Interviewer: A proline near the start of a helix marks the site on our target, a VOC family protein, and we have a 75-residue minibinder to set against it.

The target sequence is: MKIESLDHLVLTVADIERACIFYEAVLGMEHVEADGRHALHFGTQKINLHQKDHTFEPKARHPAPGSADLCFLTAVPMPDVLTHLARCDVPLVEGPVGRSGATGPLLSVYVRDHDENLIEISNLVR

The starting binder is: QSEEDDEEARELLQMIFEAAAFNGKSWKEVLPEVIKELSDREIKLIRNYMKKNLSPSHVEFFEKLAKKYGKALNQ

A model of the two together, with the target as the first chain:
Amino acid sequence: MKIESLDHLVLTVADIERACIFYEAVLGMEHVEADGRHALHFGTQKINLHQKDHTFEPKARHPAPGSADLCFLTAVPMPDVLTHLARCDVPLVEGPVGRSGATGPLLSVYVRDHDENLIEISNLVR
Amino acid sequence: QSEEDDEEARELLQMIFEAAAFNGKSWKEVLPEVIKELSDREIKLIRNYMKKNLSPSHVEFFEKLAKKYGKALNQ
Repeated sequence: MKIESLDHLVLTVADIERACIFYEAVLGMEHVEADGRHALHFGTQKINLHQKDHTFEPKARHPAPGSADLCFLTAVPMPDVLTHLARCDVPLVEGPVGRSGATGPLLSVYVRDHDENLIEISNLVR
Repeated sequence: QSEEDDEEARELLQMIFEAAAFNGKSWKEVLPEVIKELSDREIKLIRNYMKKNLSPSHVEFFEKLAKKYGKALNQ
């Protein structure tokens, strides 16, 4: 048995429209709606969104807004990431700071979305 | 400041961030050593870029360290 990649994850959100605004404007993801379902696409992955008051089965045992801690990679240089966050009025939780990533060192900053999920935005170093 | 000056400032700032990443540290932790190696001109370029493009807290921290190590700043 060998897992190759993460195809998608689910976020349970308090407000799908606000989540879409954040992830589209701040992180440059693409919102896709089909068959009453909402997703945010980026690279070769997606995030499926569940409204906390109207979730779909099967689901996580404790689907709660604000329970996620996620790291996203970008090729956008960190000075430009910081300028973009400032223009979006998104405060930093921490960074820029060095971290260990899955494939090597990361240069990271941390922010929060509207549900207080922890969002790490990172460049691969070298 | 000119577009060329802003590009130089961005590159210097990126160098500081990469030093942090290689050492597993915050940019604030590596900045004291890096500031000693920068000329007054380079420090002014970074400060002016940060004032235009980054948050006030980044600028305040950078200016505080630059003054601590005797670097000249335009007011």

How do they meet?

Designer: Every structure and binding effect here is a computational prediction, with nothing measured in a laboratory. That proline is the target's P79, and with M78, L82, P96 and L107 it forms a hydrophobic patch under F17 of the binder's first helix. Nearby, the binder's K25 and W27 make backbone-to-backbone hydrogen bonds with the target's G98 and P96. Throughout, residues numbered above 75 are the target's, and the others we discuss are the binder's.

Interviewer: Does N53→H, in the third helix, undermine what the starting design already does well?

Designer: Yes, it undermines predicted binding. N53 rests against the target's T83 and hydrogen-bonds to it through its own backbone. Histidine keeps the contact but loses the bond, which may be what costs it in this setting. We stay with the starting design.

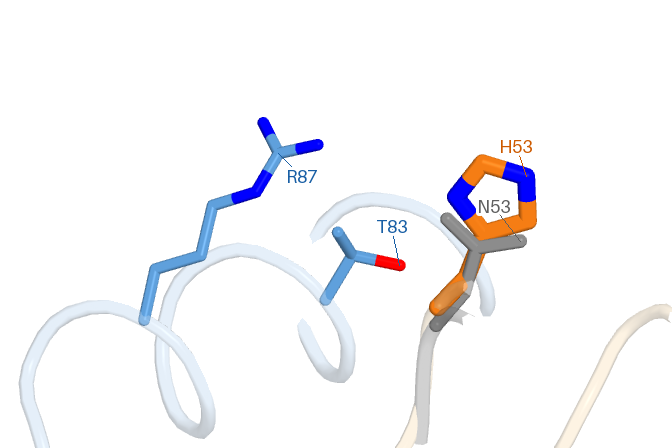
N53→H beside target T83 and R87, with the old side chain in gray, the new one in orange and target residues in blue. Each close-up shows one of several predicted models, with close polar atoms joined by dashes; the description keeps to bonds found in a majority of the models.

Interviewer: Would you keep or drop the mutant with A21→I and S26→A?

Designer: Drop it; predicted binding suffers badly. A21, in the first helix, lies against the target's L107 and V125, while S26, in the following loop, touches V97. The mutant cannot be placed reliably on the target. Branched isoleucine may need more room than alanine leaves, but either mutation could be responsible.

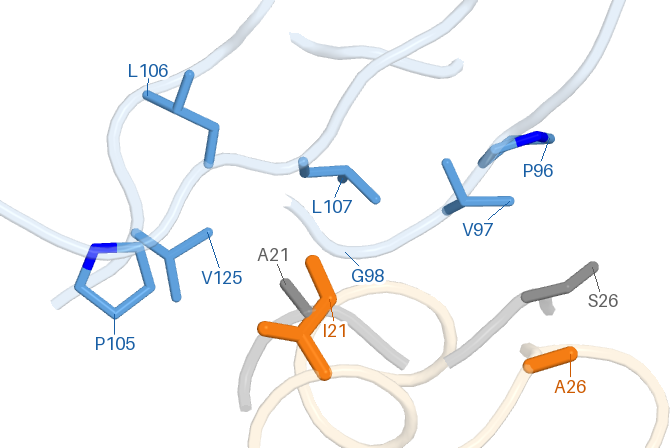
A21→I and S26→A, with target residues including V97, L107 and V125.

Interviewer: Does the binder bind better with L13→E?

Designer: No, it is predicted to bind far worse. L13, in the first helix, only grazes the target's P79, and the mutant has no dependable bound arrangement. So slight a contact hardly explains the loss. Perhaps a charge is costly beside the hydrophobic patch, or leucine supports the binder's own fold.

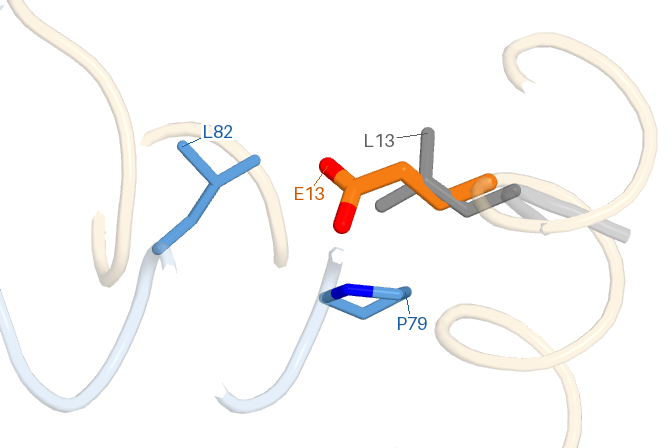
L13→E near target P79 and L82.

Interviewer: How do A21→V and F22→R, both in the first helix, alter the interaction?

Designer: The modelled interaction is greatly diminished. Valine adds the target's G98 and L106 to alanine's contacts. Arginine stays on V125, as phenylalanine does, and bonds to the backbone of R126, while the binder's Q14 gains contacts too. Yet K25 and W27 both lose their backbone bonds to the target. Extra bulk at 21 may displace that stretch, though the pair leaves the cause open.

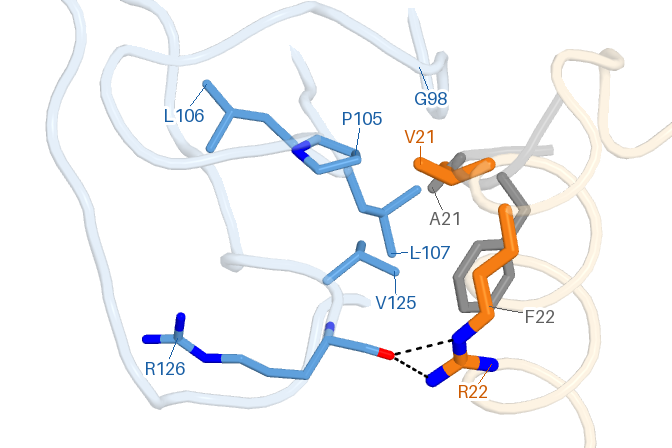
A21→V and F22→R, with target residues including G98, L107, V125 and R126.

Interviewer: Do F17→M and L54→F undermine the best design so far?

Designer: Yes, severely, by prediction. Methionine reaches the same hydrophobic target residues as F17, and phenylalanine at loop position 54 adds P79 to leucine's contact with L82. The contacts don't explain the drop. A flexible chain may fill the patch less well than a ring, or the larger residue at 54 may crowd it.

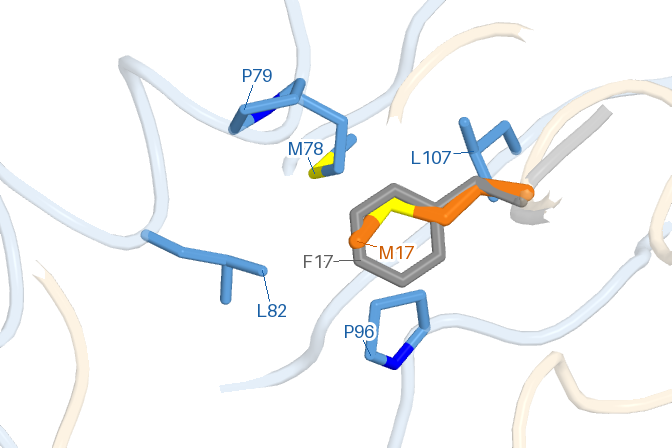
F17→M among target M78, P79, L82, P96 and L107.

Interviewer: Keep or drop K25→P with S26→M?

Designer: Drop it; computed binding is much weaker. This binder loop normally bonds to the target's G98 through the K25 backbone and touches V97 through S26, but the mutant finds no convincing placement. Proline lacks an amide hydrogen and restricts the backbone, which could spoil that pairing, although methionine may do harm by itself.

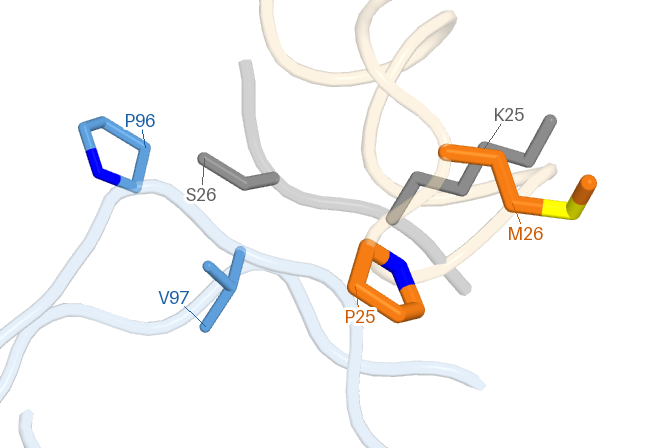
K25→P and S26→M beside target P96 and V97.

Interviewer: Is binding better with F22→V and Y49→R?

Designer: No, it is expected to be worse. In the third helix, Y49 only skims the target, whereas arginine lies on P79, bonds to its backbone and to T83, and forms a salt bridge with D80. But the shorter valine at 22 almost lets go of V125, and the binder's W27 and N53 lose their backbone bonds. The new polar contacts apparently don't cover those losses.

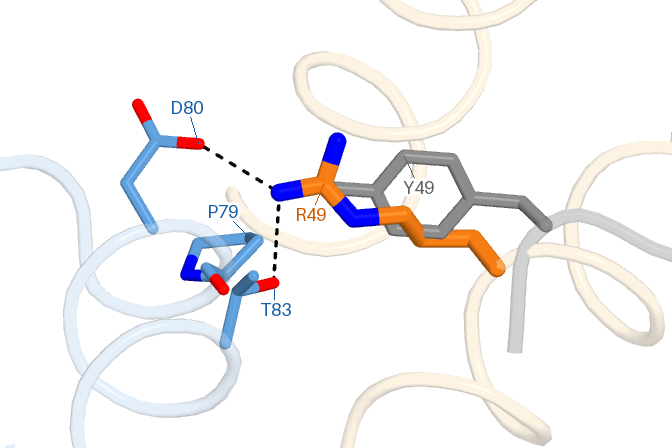
Y49→R with target P79, D80 and T83.

Interviewer: What does F17→I alone do to the interaction?

Designer: It sharply diminishes the predicted interaction. Phenylalanine spans the target's patch from M78 to L107, while the isoleucine mutant has no trustworthy bound structure. Both are hydrophobic, so I infer that the ring's reach and flat shape matter.

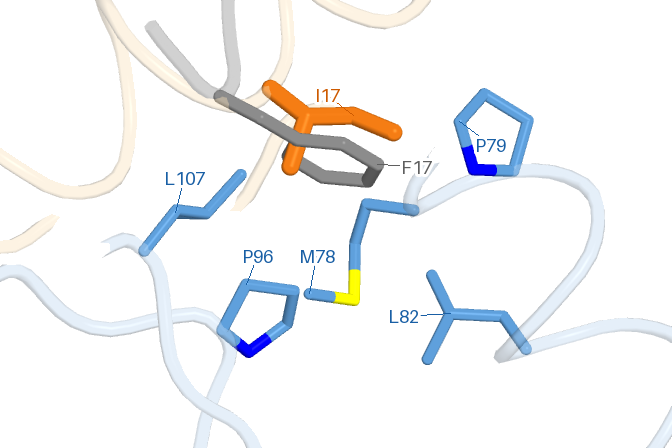
F17→I among target M78, P79, L82, P96 and L107.

Interviewer: Does S26→M by itself undermine the best design so far?

Designer: Yes, modelled binding falls steeply. Serine sits against the target's V97, between the two binder residues that pair with the target's backbone. With methionine, the binder's position becomes uncertain. This loop may need a small polar residue to hold its shape.

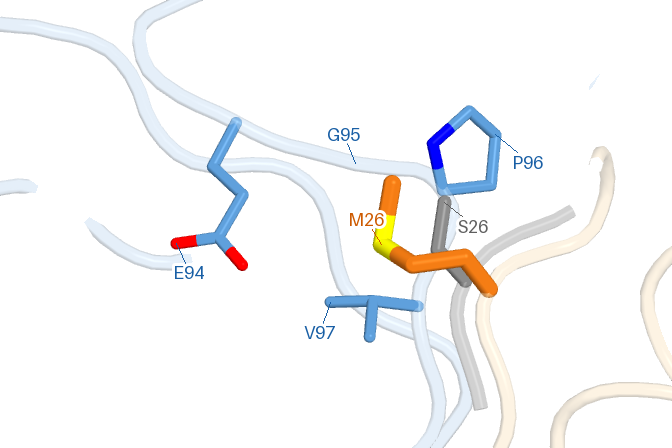
S26→M near target E94, G95, P96 and V97.

Interviewer: Would you keep or drop H58→F, in the fourth helix?

Designer: Keep it; predicted binding improves greatly. Histidine touches only the target's L92, while phenylalanine also reaches L82 and P96. A nonpolar ring probably suits these leucines and proline better, extending the surface that F17 covers. The binder's Y49 gains a hydrogen bond to T83, though R10 loses its salt bridge with D80 and N53 its backbone bond to T83. This becomes the best design so far.

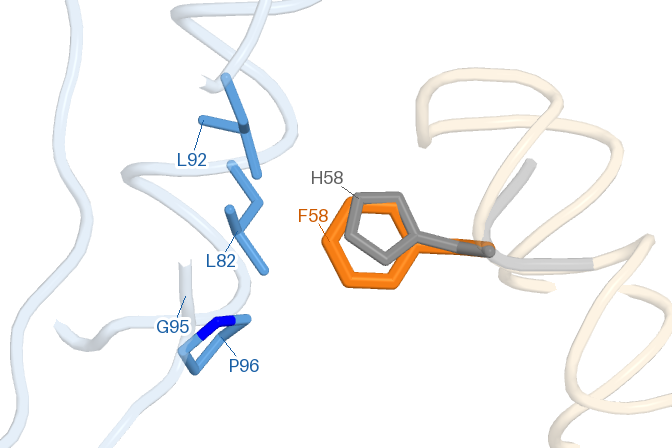
H58→F with target L82, L92, G95 and P96.

Interviewer: Does that design bind better with F17→H and Y49→F?

Designer: No, far worse in the prediction. Histidine keeps most of F17's contacts but loses the target's L82, and puts polar atoms on a greasy surface. Phenylalanine at 49 rests on P79 but has no hydroxyl to bond with T83. Either change could contribute.

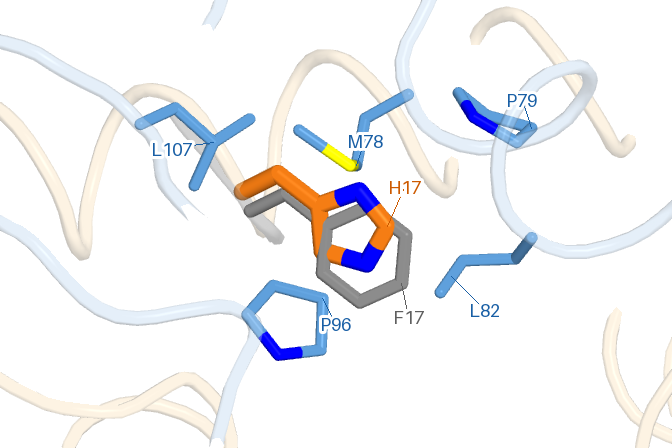
F17→H among target M78, P79, L82, P96 and L107.

Interviewer: How do R10→N and F22→R alter the interaction?

Designer: The computed interaction is enhanced. In the first helix, asparagine keeps R10's contact with the target's P79 and adds a hydrogen bond to D80. F22 now lies against V125 and R126; arginine holds V125 and bonds to the R126 backbone. The binder's L13 also settles on P79, and Q14 gains P77 and a bond to N123. Polar groups seem to suit these edges, though neither mutation can take sole credit. Both carry forward with F58.

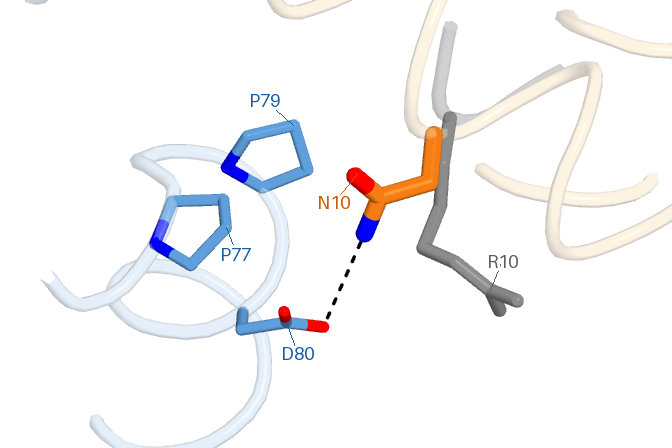
R10→N beside target P77, P79 and D80.

Interviewer: Do Q14→I and A21→Y undermine what this design does well?

Designer: Yes, predicted binding is far weaker, and no reliable complex emerges. Q14 touches the target's P77 and P79 and bonds to N123 and the M78 backbone, bonds an isoleucine side chain cannot make. Tyrosine puts a large ring where alanine's methyl meets L107. I suspect crowding, but cannot separate the two effects.

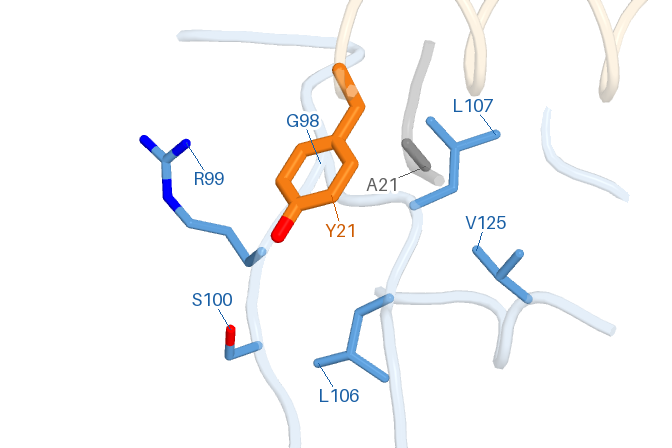
A21→Y with target residues including G98, L106, L107 and V125.

Interviewer: Keep or drop Q14→N with N53→H?

Designer: Either way; expected binding hardly shifts. The shorter asparagine retains only the target's P79, histidine touches T83 as N53 does, and the binder's Y49 loses a bond to the P79 backbone. Q14's hydrogen bonds thus look dispensable. Histidine may be tolerated now because N53's backbone bond is already gone. Neither mutation is carried forward.

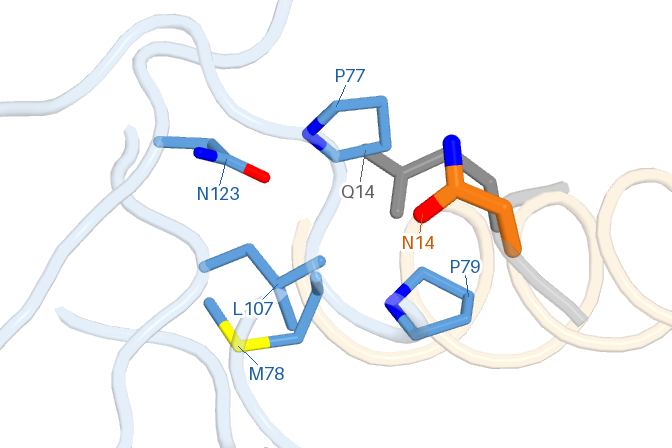
Q14→N with target P77, M78, P79, L107 and N123.

Interviewer: Does the binder hold the target better with N10→G?

Designer: No, about the same, as modelled. Glycine gives up the bond to the target's D80 and most contact with P79, and the binder's L13 slips off P79 too. That suggests the side chain at 10 contributes little. N10 stays.

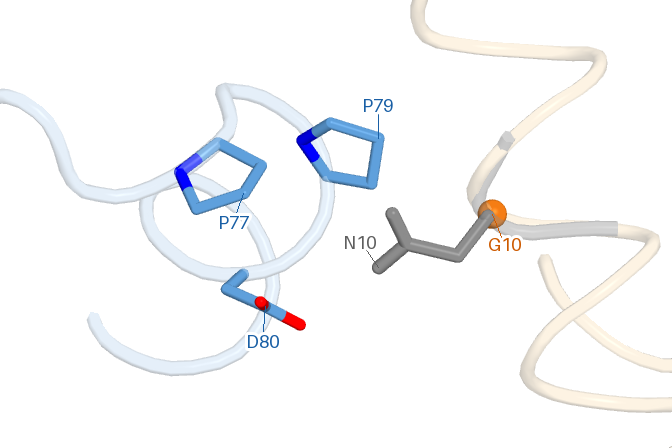
N10→G beside target P77, P79 and D80.

Interviewer: How does K25→R affect the interaction?

Designer: It leaves the predicted interaction essentially unaltered. Both residues bond to the target's G98 through the backbone, so exchanging one long positive side chain for another plausibly matters little. K25 stays.

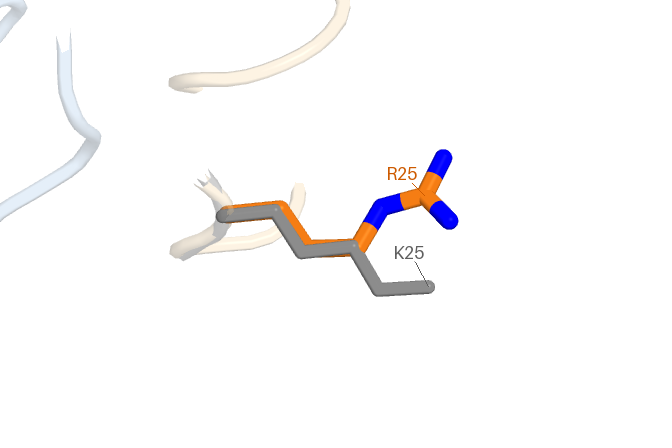
K25→R, with no target residue close enough to be drawn.

Interviewer: Do A21→I and N53→H undermine the best design so far?

Designer: Yes, computed binding suffers heavily. Isoleucine adds the target's V97, G98 and V125 to alanine's contact with L107, but the neighbouring R22 loses its bond to the R126 backbone. Histidine still touches T83. Since N53→H is tolerated alongside Q14→N, bulk at 21 is the likelier cause.

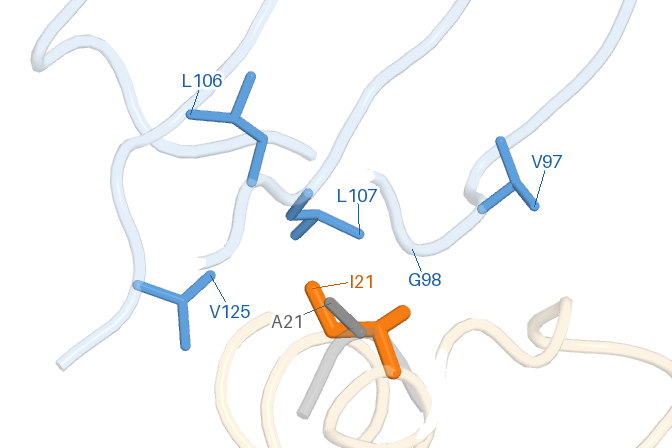
A21→I with target V97, G98, L106, L107 and V125.

Interviewer: Which design is best overall?

Designer: The one with H58→F, R10→N and F22→R. It is predicted to bind far better than the start, with a confidently modelled interface.

Its sequence is: QSEEDDEEANELLQMIFEAAARNGKSWKEVLPEVIKELSDREIKLIRNYMKKNLSPSFVEFFEKLAKKYGKALNQ

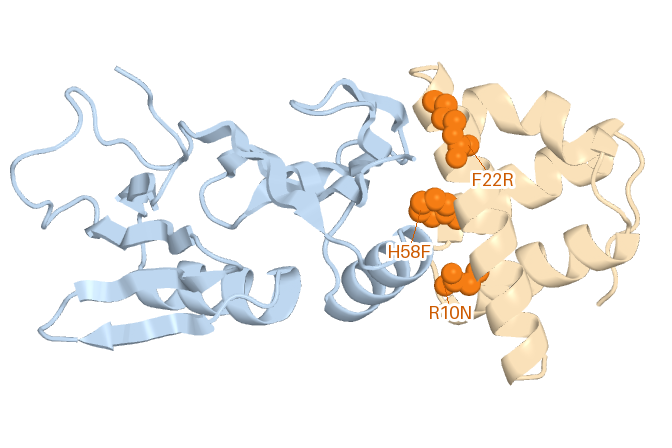
The whole final complex, with the target in pale blue, the binder in pale orange and the side chains that differ from the start as orange spheres.

Interviewer: What does this target want from a binder?

Designer: The predictions favor two nonpolar rings: binder F17 on the target's M78, P79, L82, P96 and L107, and F58 on L82, L92 and P96. They also favor preserving the backbone bonds from binder positions 25 and 27 to G98 and P96, with serine between them and a small alanine at 21.

At the edges, they favor arginine at binder position 22, at least alongside the change at 10, and retain tyrosine at 49 to bond with T83. Positions 10 and 14 appear to tolerate shorter side chains, and 25 takes lysine or arginine.

They argue against replacing F17, putting a negative charge at 13 or lengthening 26, and every mutant with a larger residue at 21 fares far worse, though each carries a second mutation. Above all, the predictions favor a close fit on the hydrophobic patch and an undisturbed loop over simply adding contacts.